The surface this minibinder covers on Erysipelothrix dihydrofolate reductase combines aromatic and aliphatic side chains from strands and helices with loops that offer backbone groups for hydrogen bonding. The binder's fourth helix supplies most of the contact.

Target sequence: MQETILYIAVSIDGYIATESGTIDWLDLTRVPLVLSSQYTQFYDTVGAVVMGNKTYKQITTELAVDNYPYNDVQSYIFTHQPSTNTDSITFLNEPADVALPKIREATVGNIWIVGGNSVIQPLVEKNLIDTYIITVIPVFLGKGIRLFETFDSDQYEFIMKSTTLENGMVTYTFKK

Starting binder, 71 residues: SVDELIEKLIDAKDAGDEEGLNEYREELFEEIQSGEDPIETLKYVLKALNASDFPILFSQIVFLLLILINQ

Predicted structure:
């Protein structure tokens, strides 16, 4: 059955990024080994990736210049800026919760919500994420960009499916 | 070394050696973990390889970098 999946890392105190990006929490972990075998099995199920423009620009202008990593699947980028689609990348100027049903209908395989907060929040608030895979990095950030903001909605109930501890990091998976 | 594993990945890709690709990918991450600067080494690998030839490895490195540098 097709799932919409959020697979992401978070600090102990609920942040996915610093405001300035100046504090590097990652000297405390060996994250690559924690994710190596589980990531391959996860990615093999993915038919589309979904992200905001800030994440897209970080990938294309900083991390993987001229070498976009998700060419083997479809990409959906939420942006208010004028943009030209490619064969594998579609730019959308609408709320993520409005677009997601159409993305699911067009996709064979799972939908991976890569981030950031502007895409995650409307999906969380509308209970549109089927599975959460959350890796906890053992640091407090104290401030920054939250994984989950407050919202006025019904309480949503989930089932904890698994927890793993590797290299000082816990990954937990919960599903509807 | 990282450079030796990159060459093994390229050779395995050219030979169609799927088992080798999986093995060398795992060895690469172990080598990076034991090194001094894993973030810069991951960035180095992204520059040394072509994403279309190594989609799993590339997507994994970008996923790790997004985690490591706080998206």
């Amino acid at each position: 059955m097709q799932e919409t999946i959020l697979y992401i890392a978070v600090s102990i105190d609920g942040y996915i990024a610093t405001e300035s990006g100046t504090i590097d929490w990652l000297d405390l972990t060996r994250v690559p080994l924690v994710l190596s075998s589980q990531y391959t099995q996860f990615y093999d199920t993915v038919g589309a990736v979904v992200m905001g423009n800030k994440t897209y620009k970080q990938i294309t202008t900083e991390l993987a210049v001229d070498n976009y990593p998700y060419n083997d699947v479809q990409s959906y980028i939420f942006t208010h800026q004028p943009s030209t689609n490619t064969d594998s990348i579609t730019f959308l100027n609408e709320p993520a919760d409005v677009a997601l049903p159409k993305i699911r209908e067009a996709t064979v395989g799972n939908i991976w919500i890569v981030g950031g907060n502007s895409v995650i929040q409307p999906l969380v608030e509308k209970n549109l994420i089927d599975t959460y895979i959350i890796t906890v990095i053992p640091v407090f950030l104290g401030k920054g960009i939250r994984l989950f903001e407050t919202f006025d909605s019904d309480q949503y109930e989930f089932i904890m499916k698994s927890t793993t501890l590797e290299n000082g990091m816990v990954t937990y998976t919960f599903k509807k | 070394s990282v450079d030796e594993l990159i060459e093994k990945l390229i050779d395995a890709k050219d030979a169609g050696d799927e088992e080798g690709l999986n093995e060398y990918r795992e060895e690469l991450f172990e080598e990076i973990q034991s090194g001094e600067d894993p973030i810069e080494t991951l960035k180095y690998v992204l520059k040394a390889l072509n994403a279309s030839d190594f989609p799993i490895l590339f997507s994994q490195i970008v996923f790790l970098l997004l985690i490591l540098i706080n998206q």

All structures and outcomes here are computed predictions, with no measured affinity behind them.

Q: In the binder's fourth helix, Phe63 rests against target Tyr7, Leu35, Tyr39 and Trp112, while Asn70 meets target Ala17. How does Phe63Gln/Asn70Ser fare?

A: It scores below the starting design, which remains the running best. Both new side chains only graze the target. Losing a ring among aromatic neighbors is a likely cost, though the trial does not separate the edits.

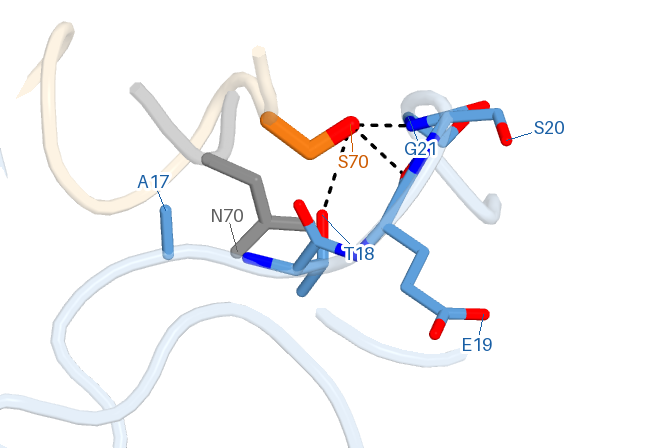
Asn70Ser near target Ala17, Thr18 and Gly21, with the old binder laid onto the new pose, the old side chain gray, the new one orange and target residues blue. Each close-up shows one of several predicted models, with close polar atoms joined by dashes; the text goes by what most predictions agree on, which may be fewer bonds.

Q: Binder Leu65, in the same helix, touches target Leu63. What does Leu65Pro do?

A: The variant scores far below the running best and cannot be placed reliably on the target. Proline lacks a backbone amide hydrogen and probably disrupts the helix.

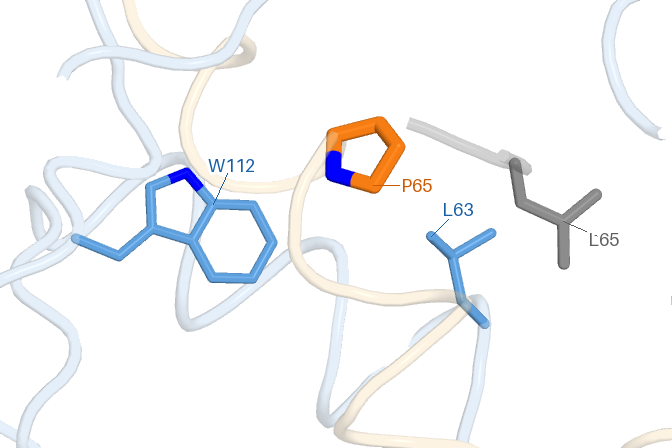
Leu65Pro laid onto the earlier pose, beside target Leu63 and Trp112.

Q: Gln60, also in this helix, lies against target Tyr39. What about Gln60Leu?

A: It scores about level with the running best and is not kept. Leucine retains target Tyr39 and adds Leu35 and Ser36, but losses elsewhere, including binder Leu46's backbone hydrogen bond to target Asn67, may offset the gain.

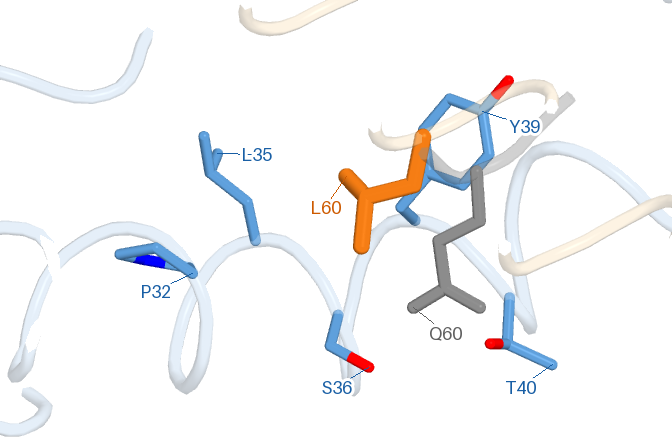
Gln60Leu with target Leu35, Ser36 and Tyr39.

Q: A turn further along, binder Leu64 contacts target Leu35. How does Leu64Pro compare?

A: It scores far below the running best, and no dependable pose emerges. A distorted helix is again the likely cause.

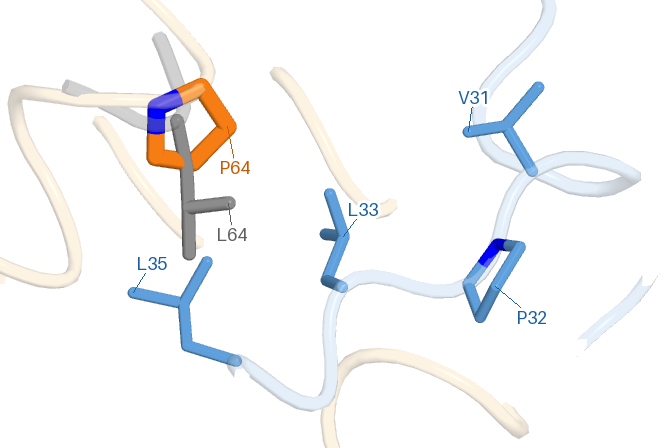
Leu64Pro near target Pro32, Leu33 and Leu35.

Q: Ser59 of the fourth helix hydrogen-bonds to target Tyr39 and nestles among Tyr39, Tyr43 and Tyr70. What follows from Ser59Leu?

A: The design scores far below the running best, with its placement uncertain. Leucine has no hydroxyl and is probably too bulky for this tyrosine cluster.

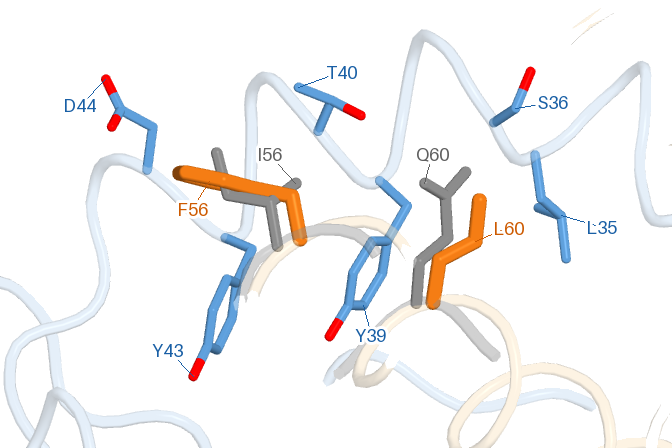
Ser59Leu among target Tyr39, Tyr43 and Tyr70.

Q: On the same helix, Val62 touches target Ile59 and Pro69. Where does Val62Tyr land?

A: It scores far below the running best. There is no trustworthy pose to inspect, but the large ring plausibly overfills a space suited to valine.

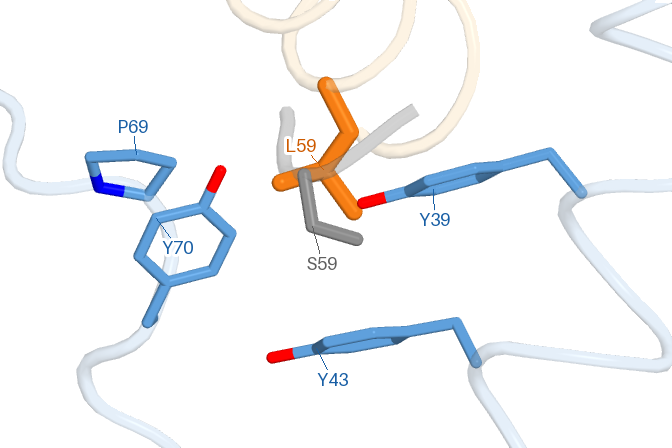
Val62Tyr with target Ile59, Leu63 and Pro69.

Q: Gly35, in a binder loop, has no consistent contact with the target. What is the effect of Gly35Tyr?

A: The variant scores roughly even with the running best, so glycine stays. Tyrosine finds no lasting partner either, which probably explains the indifference.

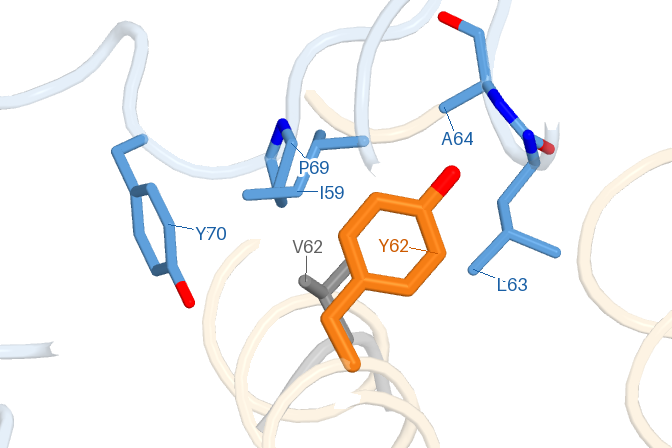
Gly35Tyr, with no target residue close enough to draw.

Q: In the fourth helix, Ile56 meets target Thr40 and Gln60 meets target Tyr39. How does Ile56Phe/Gln60Leu do?

A: The pair scores below the running best. Phenylalanine reaches target Tyr43 and Asp44, and leucine touches target Ser36 and Tyr39, while contacts with target Ala17, Gln58 and Asp72 disappear. Since Gln60Leu alone changes little, the ring, or its combination with leucine, may shift the helix.

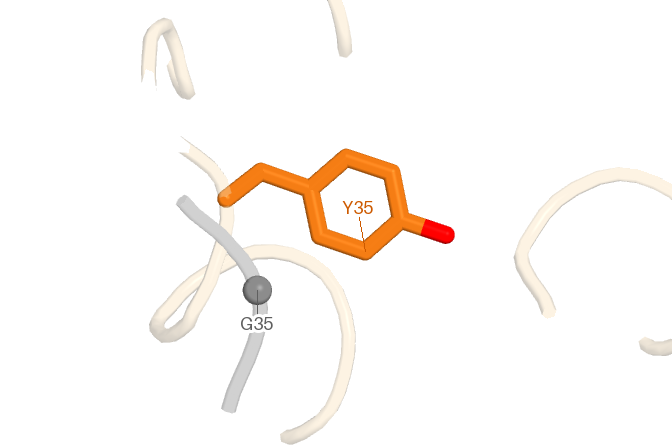
Ile56Phe/Gln60Leu with target Ser36, Tyr39, Thr40, Tyr43 and Asp44.

Q: Binder Ser59 still hydrogen-bonds to target Tyr39 within the tyrosine cluster. What happens with Ser59Val?

A: It scores below the running best. Valine fits against target Tyr39, Tyr43, Pro69 and Tyr70, but the hydrogen bonding is gone. Together with leucine's larger drop, this suggests that both small size and a hydroxyl matter.

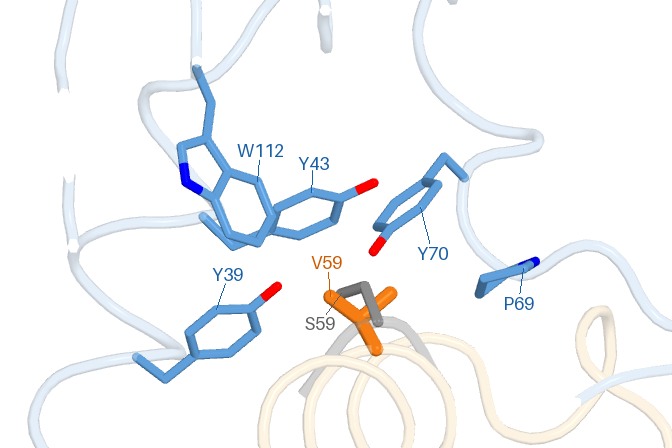
Ser59Val among target Tyr39, Tyr43, Pro69 and Tyr70.

Q: Binder Phe63 spans target Tyr7, Leu35, Tyr39 and Trp112. How does Phe63Met fare?

A: Methionine scores below the running best. It keeps target Tyr39 and Trp112 but loses Tyr7 and Leu35, so a slim, flexible chain apparently fills this site less well than a ring.

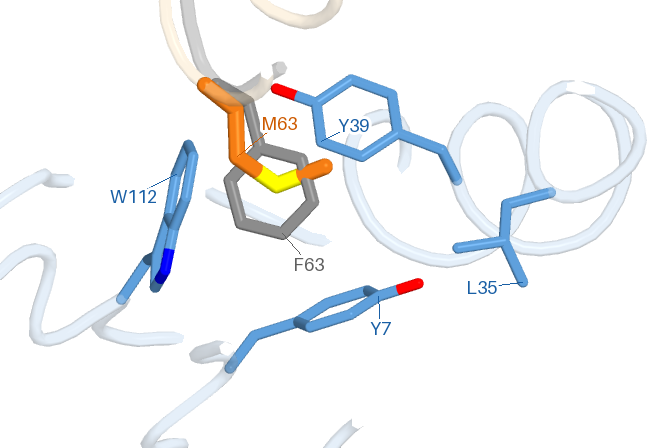
Phe63Met with target Tyr7, Leu35, Tyr39 and Trp112.

Q: Binder Leu64 leans on target Leu35. What does Leu64Asn bring?

A: It scores above the running best and is carried forward. Asparagine lies against target Leu33 and Val34 and hydrogen-bonds to the Val34 backbone. Binder Arg25 and Gln33 also gain hydrogen bonds, to target Thr40 and Asn167 respectively. The amide likely satisfies loop backbone that leucine cannot.

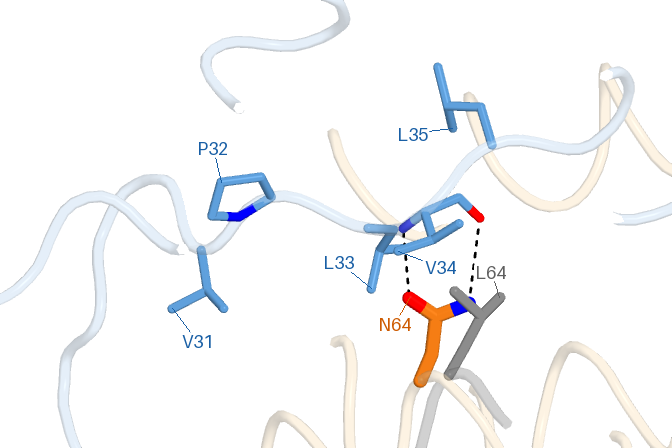
Leu64Asn beside target Leu33, Val34 and Leu35.

Q: Gln33, in the binder's second helix, touches target Leu33 and hydrogen-bonds to its backbone and to target Asn167. What about Gln33Arg?

A: This edit scores above the running best and joins Leu64Asn. Arginine keeps the contact with target Leu33 without those hydrogen bonds, so local contacts do not explain the gain. It may arise at binder Leu68, which now meets target Trp25 and Pro32 and forms a backbone hydrogen bond to Trp25.

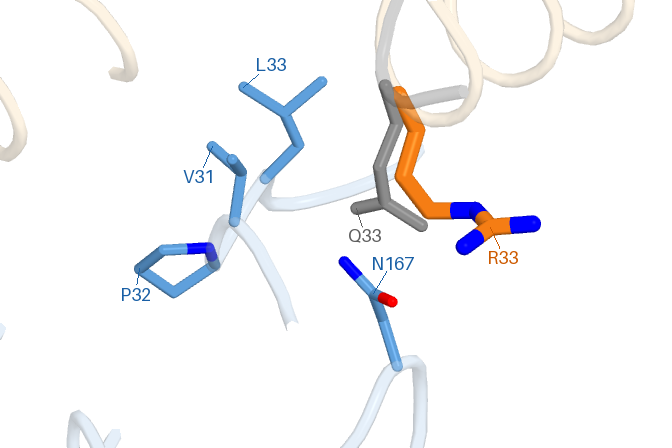
Gln33Arg near target Pro32, Leu33 and Asn167.

Q: In the fourth helix, Phe58 contacts target Asn67 and Pro69, and Leu66 contacts target Gln58, Ile59 and Leu63. How does Phe58Ile/Leu66Gln compare?

A: The pair scores above the running best, and both edits are kept. Isoleucine retains only target Pro69, and glutamine only target Leu63. Binder Leu46 gains target Ala64, and binder Ala51 moves its packing from target Asn67 to Pro69. The binder may settle better against that loop, but neither edit can be credited alone.

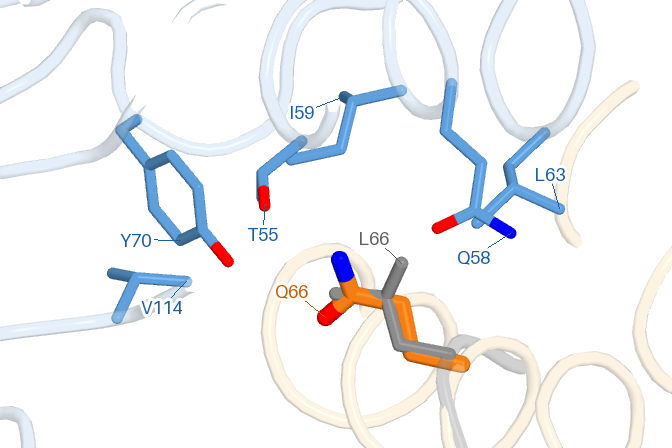
Leu66Gln with target Gln58, Ile59 and Leu63.

Q: Binder Asp37, in a loop, touches target Leu26, and Pro38, in the third helix, touches target Val31. What comes of Asp37Asn/Pro38Lys?

A: The result scores below the running best. Asparagine has no consistent partner, while lysine meets target Leu33 and hydrogen-bonds to the backbone of target Thr29. Binder Leu68 loses target Trp25 and binder Arg33 loses target Leu33, which may outweigh the new bond.

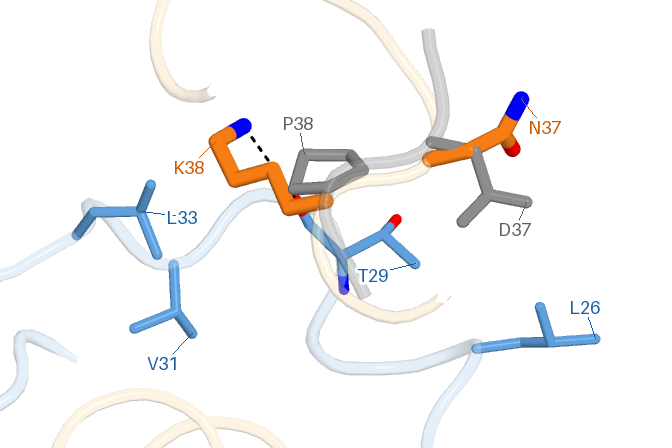
Asp37Asn/Pro38Lys near target Leu26, Thr29, Val31 and Leu33.

Q: In the second helix, Arg25 hydrogen-bonds to target Thr40, and Arg33 rests on target Leu33 and Asn167. Where does Arg25Met/Arg33Leu land?

A: It scores far below the running best. Methionine makes no lasting contact, leucine touches target Leu33 and Leu35, and binder Gln71 loses target Ile23 and Leu141. The missing bond to Thr40 may contribute, as may the removal of positive charge, but the edits are not separated.

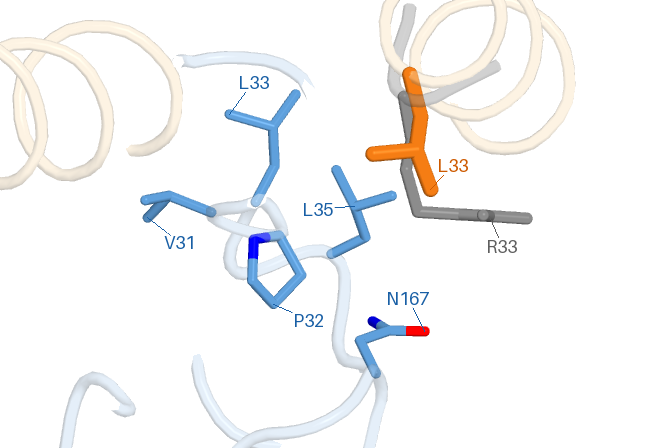
Arg33Leu with target Leu33, Leu35 and Asn167.

Q: Ala51, in a binder loop, touches target Pro69 and makes a backbone hydrogen bond to target Asn67. Binder Asn64 meets target Leu33 and bonds to the Val34 backbone. How does Ala51Leu/Asn64Asp fare?

A: The variant scores far below the running best. Leucine only brushes target Asn67 and Tyr68, and aspartate keeps target Leu33 but loses Val34. Leucine may crowd the loop, and aspartate's charged side chain cannot donate a hydrogen bond; either could account for the drop.

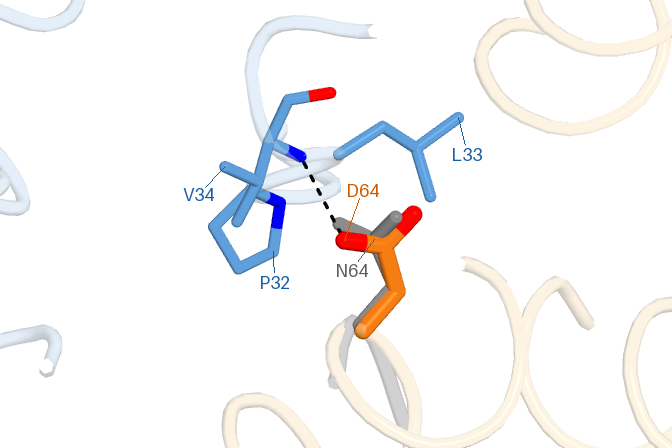
Asn64Asp beside target Pro32, Leu33 and Val34.

The best design overall carries Gln33Arg/Phe58Ile/Leu64Asn/Leu66Gln. It scores far above the start, and its interface is predicted with confidence.

Final binder: SVDELIEKLIDAKDAGDEEGLNEYREELFEEIRSGEDPIETLKYVLKALNASDFPILISQIVFNLQILINQ

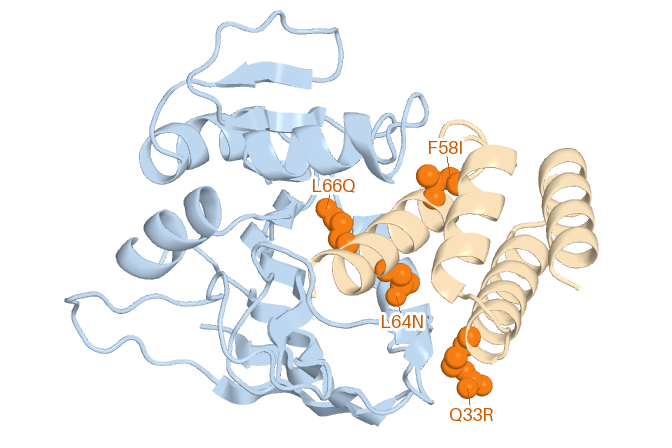
The final complex, with the target pale blue, the binder pale orange and side chains that differ from the start as orange spheres.

The predictions favor an unbroken fourth helix with side chains matched to their sites: an aromatic ring at binder position 63 against target Tyr7, Tyr39 and Trp112, a small hydroxyl at 59 for target Tyr39, a compact hydrophobic group at 62 against target Ile59 and Pro69, and a neutral amide at 64 for the backbone of target Val34. Binder Ile58 and Gln66 are favored as a pair.

Around this core, the predictions favor arginine at binder position 33 and retaining Arg25, Asp37, Pro38 and Ala51, although the evidence for retaining these comes only from paired edits. They disfavor proline at 64 or 65, extra bulk at 59 or 62 and possibly 56, and removal of the ring at 63. Extra hydrophobic contact alone, as at 60, brings no clear predicted gain.